The target is a putative pterin-4-alpha-carbinolamine dehydratase from Actinomycetes.

Target sequence: MTLQPLPEEEITAHLAGLPGWEREDHAIARTFKHTYHECVHMAMYVAAKAREVGHHPDVHITWQRIRFVITTHDAGNRLTAKDFELAHHIDAIAAGHGAESPSPMSPLFTPKGRQRI

Starting minibinder sequence: SSAEYARVERGYENMRQTILNMLRDVQRKLDAGGNSPDERRRLLEARQMYREMLQSEERHFREFEERYRRQ

Backbone model:
Amino acid sequence: MTLQPLPEEEITAHLAGLPGWEREDHAIARTFKHTYHECVHMAMYVAAKAREVGHHPDVHITWQRIRFVITTHDAGNRLTAKDFELAHHIDAIAAGHGAESPSPMSPLFTPKGRQRI
Amino acid sequence: SSAEYARVERGYENMRQTILNMLRDVQRKLDAGGNSPDERRRLLEARQMYREMLQSEERHFREFEERYRRQ
Repeated sequence: MTLQPLPEEEITAHLAGLPGWEREDHAIARTFKHTYHECVHMAMYVAAKAREVGHHPDVHITWQRIRFVITTHDAGNRLTAKDFELAHHIDAIAAGHGAESPSPMSPLFTPKGRQRI
Repeated sequence: SSAEYARVERGYENMRQTILNMLRDVQRKLDAGGNSPDERRRLLEARQMYREMLQSEERHFREFEERYRRQ
């Protein structure tokens, strides 16, 4: 039931409640900035929550950045309510660690995406 | 410096509240029931893990307080 892919209207509504999260095809992603130590520390908290709820993000740690990517593989790599529930948990954990969104003008370590000329 | 202490204390309180919120949510789910055996197992493991995380954060903050007061 919670594993059913969401219609586009619901995805849009969920993202409106999650400022800082961006859609990437059939996933959602967010990057936080903090010291490298706190990025690793925060990842431990997220892993604990993921184990509790039985739903896990992809976690990418680079210098002073941590990026979470969430999709539901069991729903054919589509977005489900579980993805957005986990994003809310990650935001709460990040707030408790004092993590911030990175600068928009910081091109280093930006995730690769489609570029159009 | 007192500014350093206030910053570290605020960070600790924020992390403590984060863990307490997760513990309350786990306990609410356990009290409500209706969990499959696998869900109940995950909740019990998470509760223990969050308790250990809380103890670890409290110990680290107390160690900081001791060092601060010895200056």

All structures and changes in binding described here are computed predictions, not measurements.

## Variant 1: N14E+Y50T

With N14E+Y50T, the complex is predicted to be far looser than with the starting design, our first running best. Originally, N14 on the binder's first helix rests against target G96, while Y50 on its second helix contacts target A48 and hydrogen-bonds to target E52. The variant has no reliable bound model. Threonine is probably too short to replace those tyrosine contacts, though either mutation could be responsible.

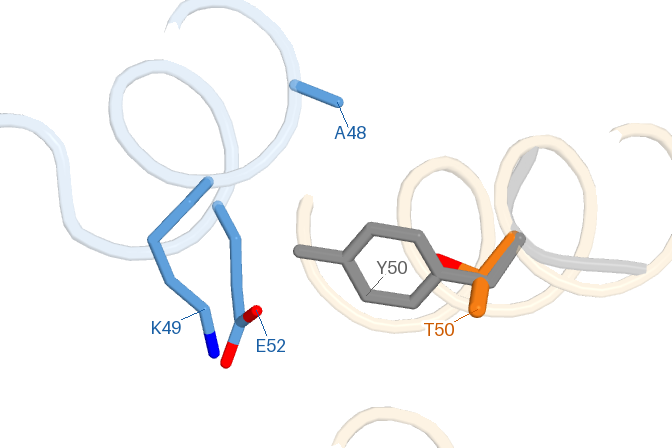
Y50T overlaid on the earlier pose near target A48, K49 and E52, with the old side chain gray, the new one orange and target residues blue. Only one of the repeated predictions is pictured each time, with dashes for its possible hydrogen bonds; some don't hold up in repeat predictions, and the text doesn't count them.

## Variant 2: R42E+E45I

If we introduce R42E+E45I, we can expect much looser binding. In the running best, binder R42 hydrogen-bonds to the backbone of target E52 and leans on target G54, while binder E45 only grazes target R51. The variant cannot be placed with confidence. A new negative charge near target E52 may cause repulsion, but its effect cannot be separated from that of E45I.

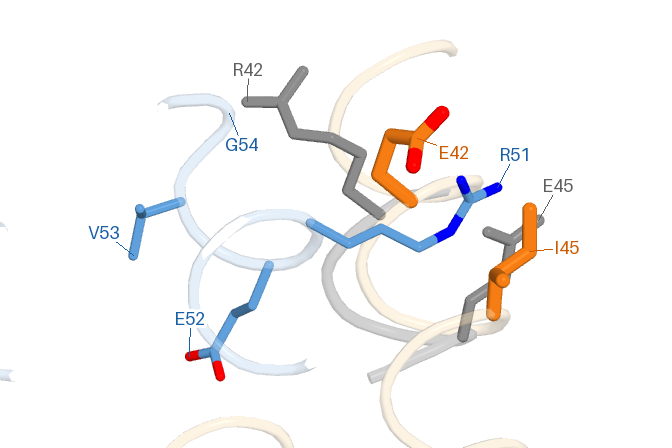
R42E+E45I beside target R51, E52, V53 and G54.

## Variant 3: M53L

The predicted binding call for M53L is a loss. On the binder's second helix, M53 lies against target Y45 and A48. Leucine keeps the first contact but trades the second for target M44. Both side chains are hydrophobic, so the cost in this setting may come from leucine's shorter, branched shape.

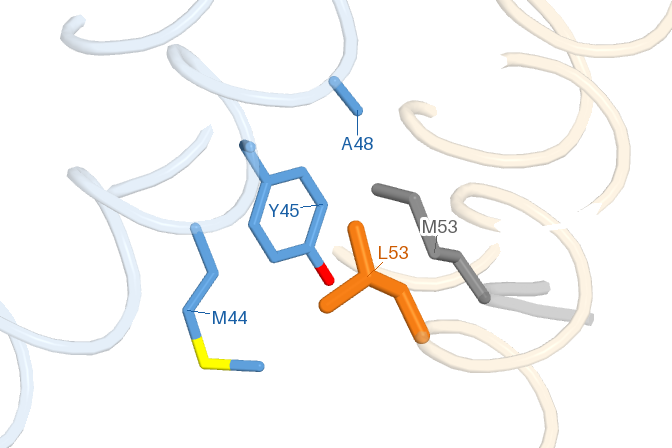
M53L beside target M44, Y45 and A48.

## Variant 4: T18L+R42N

The T18L+R42N variant looks, in the model, like a better binder than the running best. On the binder's first helix, T18 contacts target I93, and leucine reaches target Y45 as well. Binder N42 gives up the arginine's backbone hydrogen bond and only skims the target. Elsewhere, binder E45 settles against target R51, and binder M22 loses target I93.

A larger nonpolar side chain plausibly suits the patch formed by target Y45 and I93, although neither mutation is tested alone. Both are carried into the new running best.

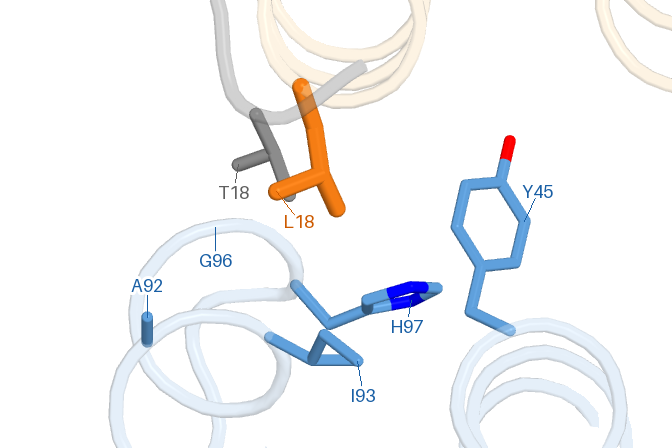
T18L among target Y45, I93, G96 and H97.

## Variant 5: L18M

Predicted binding strength for L18M is higher than for the running best. Methionine keeps the contact with target Y45 and exchanges target I93 for G96 and H97. Binder M22 shifts from target Y45 and K49 back to I93, while target R51 gains a hydrogen bond from binder N42 and a contact with binder A46. The longer, flexible side chain may let both helices seat more comfortably. L18M joins the running best.

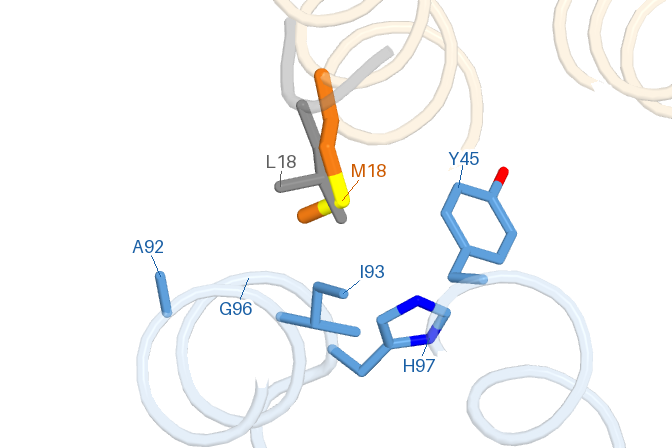
L18M among target Y45, I93, G96 and H97.

## Variant 6: A46Q

The binder bearing A46Q is expected to form a far looser complex than the running best does. Binder A46 tucks against target R51 and E52, and no dependable bound arrangement emerges with glutamine there. The second helix probably approaches too closely at this point to accommodate the larger side chain.

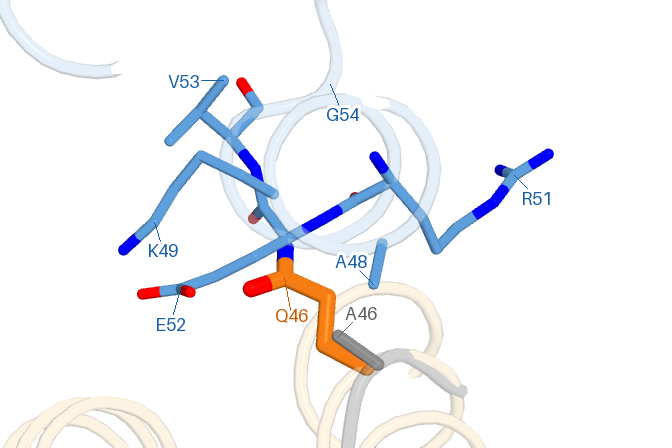
A46Q overlaid on the earlier pose near target A48, R51 and E52.

## Variant 7: L43Q+M49Q

Introducing L43Q+M49Q gives looser predicted binding. Binder position 43 only brushes target E52, before and after. Binder M49 lies against target A48 and R51; glutamine keeps the former contact and hydrogen-bonds to the latter. Meanwhile, target R51 loses its hydrogen bond with binder N42 and its packing with binder E45, and binder M18 and M22 rearrange their contacts. The new hydrogen bond may not repay these losses, though L43Q could also contribute.

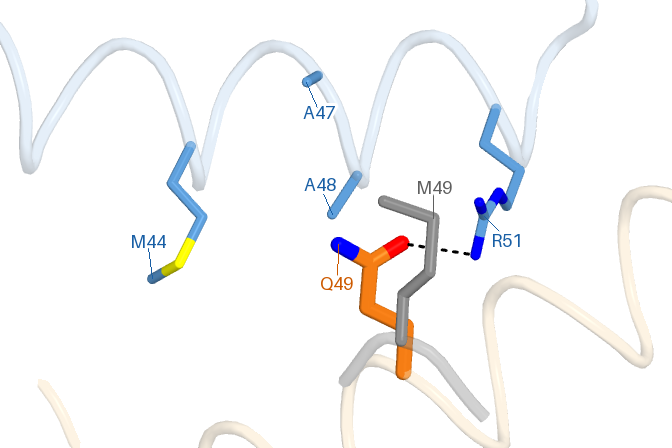
M49Q beside target M44, A47, A48 and R51.

## Variant 8: V26K+E57Q

For V26K+E57Q, the computed binding call is a large loss. In the running best, binder V26 rests on target E52, and binder E57 hydrogen-bonds to target H41 and Y45. Lysine near a glutamate sounds attractive, and glutamine can still form hydrogen bonds, yet the variant finds no convincing pose. Crowding at binder position 26 or the lost charge at 57 could be responsible.

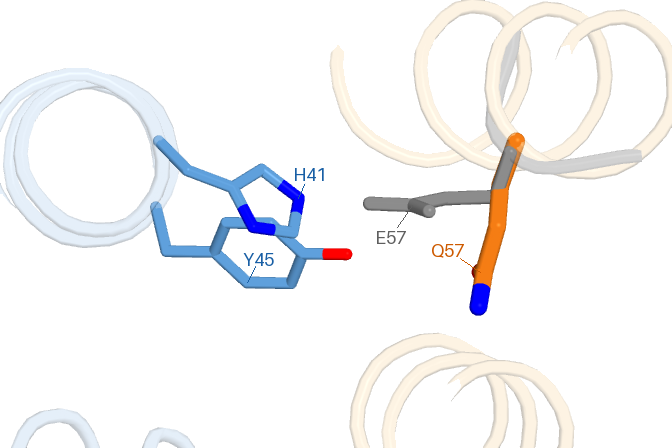
E57Q overlaid on the earlier pose near target H41 and Y45.

## Variant 9: I19R+E45N

As modelled, I19R+E45N looks like a much worse binder than the running best. Before the change, binder I19 sits against target Y45, and binder E45 forms a salt bridge with target R51. The variant's placement is uncertain. Putting a charge at a hydrophobic contact and removing one from an ion pair could each be costly.

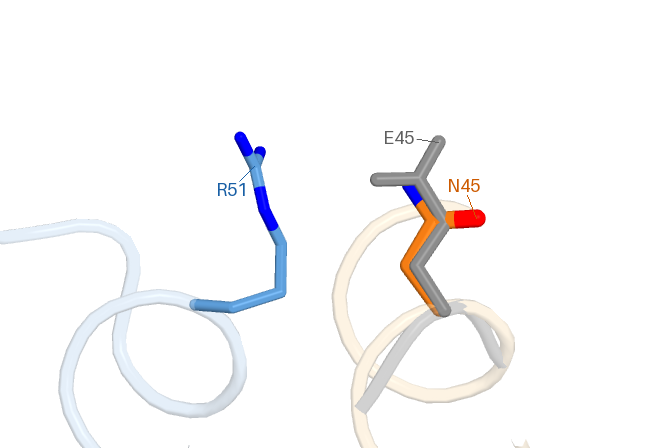
E45N overlaid on the earlier pose near target R51.

## Variant 10: V26K+E57R

Binding strength for V26K+E57R is predicted to be far lower than for the running best. The mutations replace the valine beside target E52 and the glutamate bonded to target H41 and Y45, and no trustworthy pose results. Arginine cannot accept hydrogen bonds as glutamate does, but V26K is shared with variant 8 and might account for both losses.

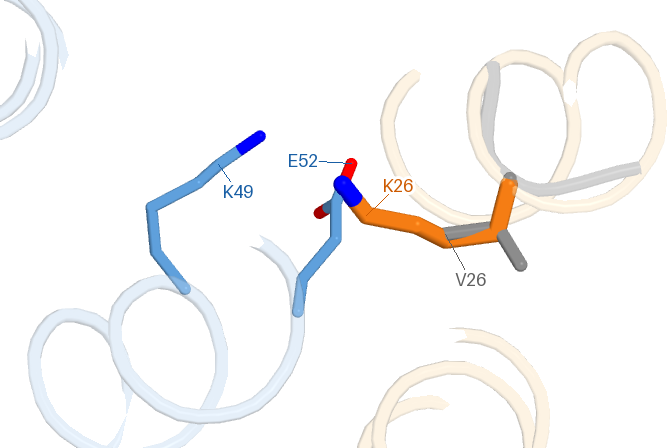
V26K overlaid on the earlier pose near target K49 and E52.

## Variant 11: M15L+M22L

With M15L+M22L, the complex is predicted to be about as tight as with the running best. Binder M15 touches target H41, Y45 and H97, and leucine retains the latter two. Binder L22 loses the methionine's contact with target I93 and merely grazes target K49 and E52. These thinner contacts do not explain the level outcome. Neither mutation is kept.

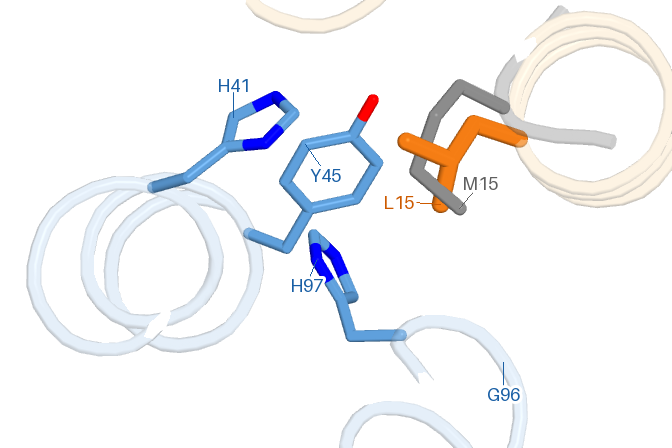
M15L beside target H41, Y45, G96 and H97.

## Variant 12: M18V+M49D

If we introduce M18V+M49D, the prediction is much looser binding. Binder V18 still contacts target Y45 and G96 but falls short of H97. Binder D49 makes a salt bridge with target R51 at the expense of packing against target A48 and R51. That arginine also loses its contacts with binder N42 and A46, although binder M22 picks up target Y45 and K49. As with M49Q, a polar interaction seems a poor trade for nonpolar packing, but M18V may share the blame.

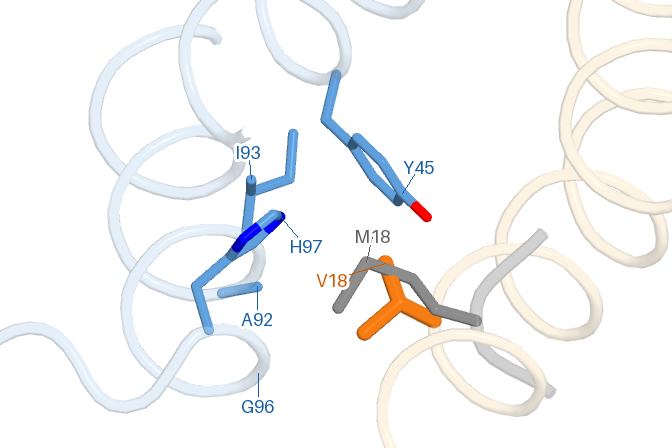
M18V among target Y45, I93, G96 and H97.

## Variant 13: M18L+Y50F

The binding call for M18L+Y50F is a large predicted loss. M18L undoes the favorable change that reached target G96 and H97, while Y50F removes the hydroxyl that hydrogen-bonds to target E52. The bound arrangement is left unresolved. Since an earlier running best tolerates L18, the missing hydroxyl is a reasonable suspect, though it is not tested alone.

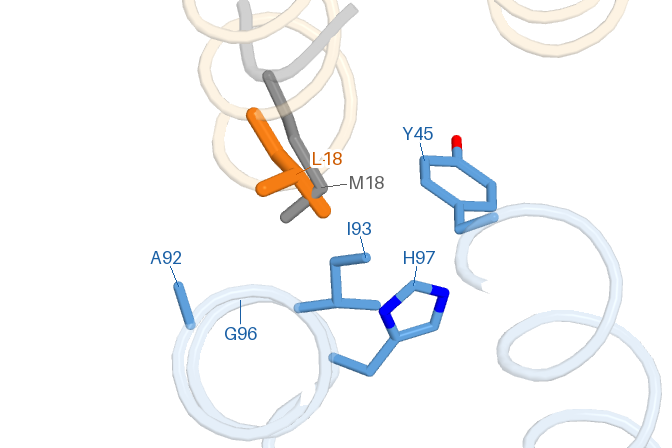
M18L among target Y45, I93, G96 and H97.

## Variant 14: E57D

In the prediction, E57D looks like a far worse binder than the running best. Aspartate is one methylene shorter than glutamate but keeps the charge and the hydrogen bonds to target H41 and Y45. Binder M18 even adds a contact with target I93. The contacts do not explain this loss.

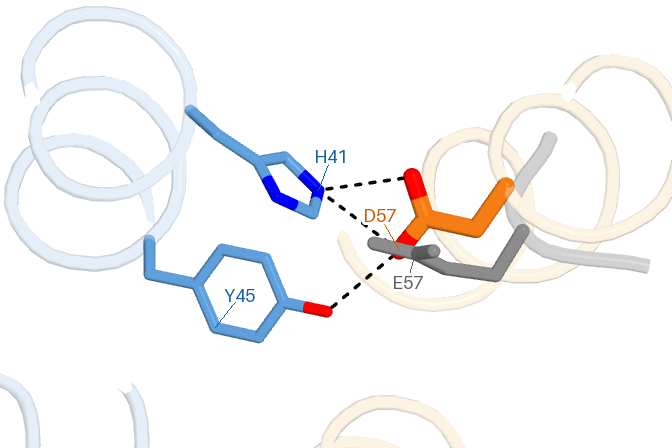
E57D beside target H41 and Y45.

## Variant 15: G11R+M53L

Computed binding strength for G11R+M53L is higher than for the running best. G11, on the binder's first helix, has no steady target contact, whereas arginine reaches target E38 to form a salt bridge. Binder L53 retains target M44 and Y45 but lets go of A48. Elsewhere, binder M49 gains target A47, and binder M15 loses target H41.

Because M53L alone is unfavorable in the starting design, the salt bridge is the likelier source of the gain, although the surrounding binder has since changed. Both mutations enter the running best.

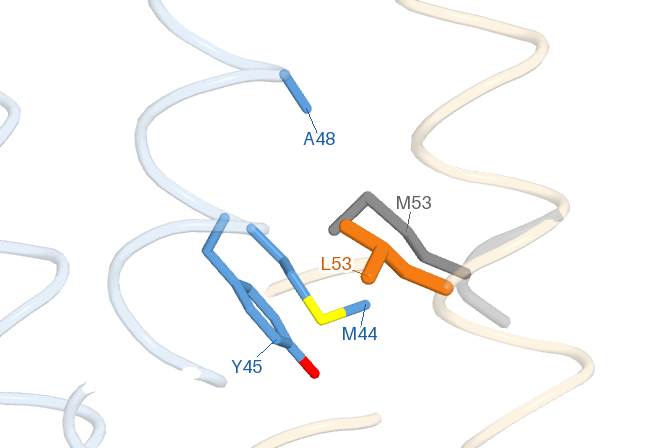
M53L beside target M44, Y45 and A48.

## Variant 16: M15I

The binder bearing M15I is predicted to form a looser complex than the running best does. Isoleucine preserves the contacts with target Y45 and H97, but nearby binder M18 loses target G96. Branching close to the backbone may disturb how this stretch of helix sits on the target.

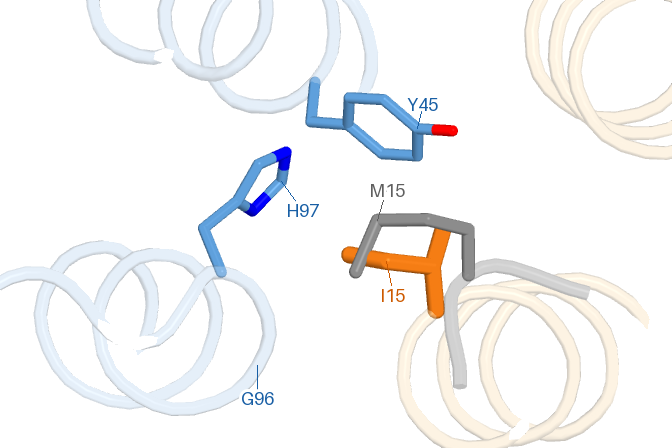
M15I beside target Y45, G96 and H97.

## Variant 17: L43K+E57D

If we introduce L43K+E57D, we can expect roughly steady binding. Binder K43, like the leucine, hardly meets target E52. Binder E57 now hydrogen-bonds only to target Y45, while aspartate bonds to target H41 as well. The contrast with variant 14 could reflect L43K or the intervening G11R+M53L, and the contacts do not settle which. The running best is unchanged.

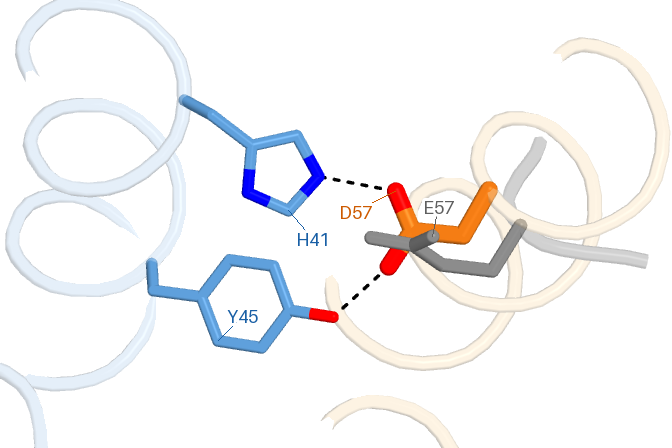
E57D beside target H41 and Y45.

## Variant 18: M22L

The predicted binding call for M22L is a loss. Binder M22 reaches target I93, whereas leucine only brushes target K49, and binder M18 also loses target G96. Methionine's reach probably helps here, though the level outcome of M15L+M22L suggests that its value depends on the surrounding residues.

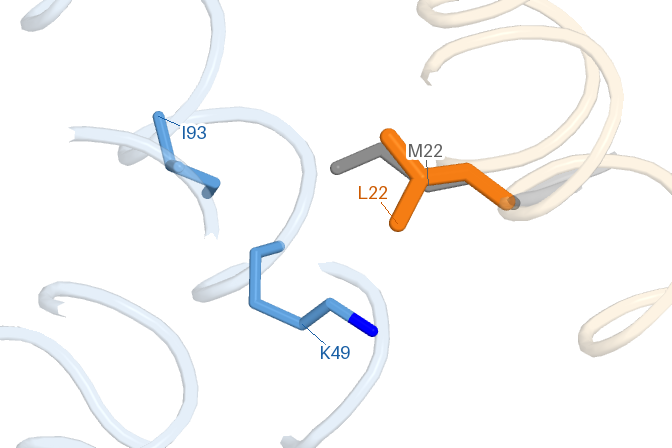
M22L beside target K49 and I93.

## What the target wants

The overall best design carries G11R+T18M+R42N+M53L. It is predicted to bind far better than the starting design, with a confidently modelled interface.

Final sequence: SSAEYARVERRYENMRQMILNMLRDVQRKLDAGGNSPDERRNLLEARQMYRELLQSEERHFREFEERYRRQ

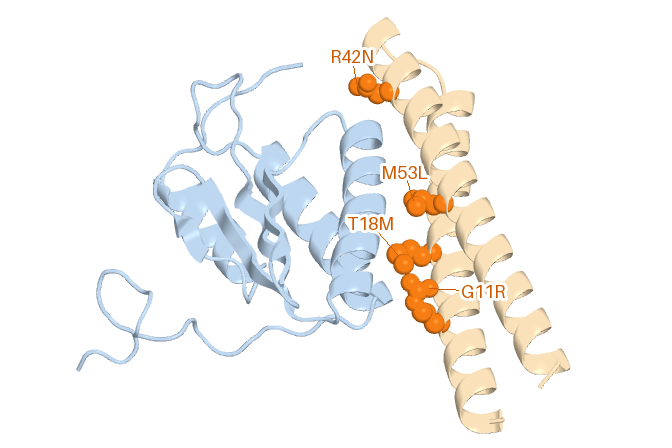
The whole final complex, with the target pale blue, the binder pale orange and the side chains that differ from the start as orange spheres.

The predictions favor a hydrophobic center built from both binder helices. On the first, M15, M18, I19 and M22 together cover target Y45, I93, G96 and H97. Flexible methionine is preferred to leucine at binder position 18, and single changes to isoleucine at 15 or leucine at 22 are unfavorable, although paired leucines at 15 and 22 are tolerated in an earlier design. On the second helix, M49 and L53 cover target M44, Y45, A47 and A48, but leucine at 53 shows no benefit of its own.

Around this center, the predictions favor polar partners for the target's charges. Binder R11 pairs with target E38, binder N42 and E45 engage target R51, and binder K29 and the Y50 hydroxyl engage target E52. Binder E57 hydrogen-bonds to target Y45, and glutamate is the safer choice there because aspartate is tolerated in only one of two settings.

They argue against enlarging binder A46 to glutamine. With less certainty, since these mutations come in pairs, they also disfavor polar residues at binder position 49, positive charges at 19 or 26, and replacing binder Y50 or the acidic side chains at 45 and 57.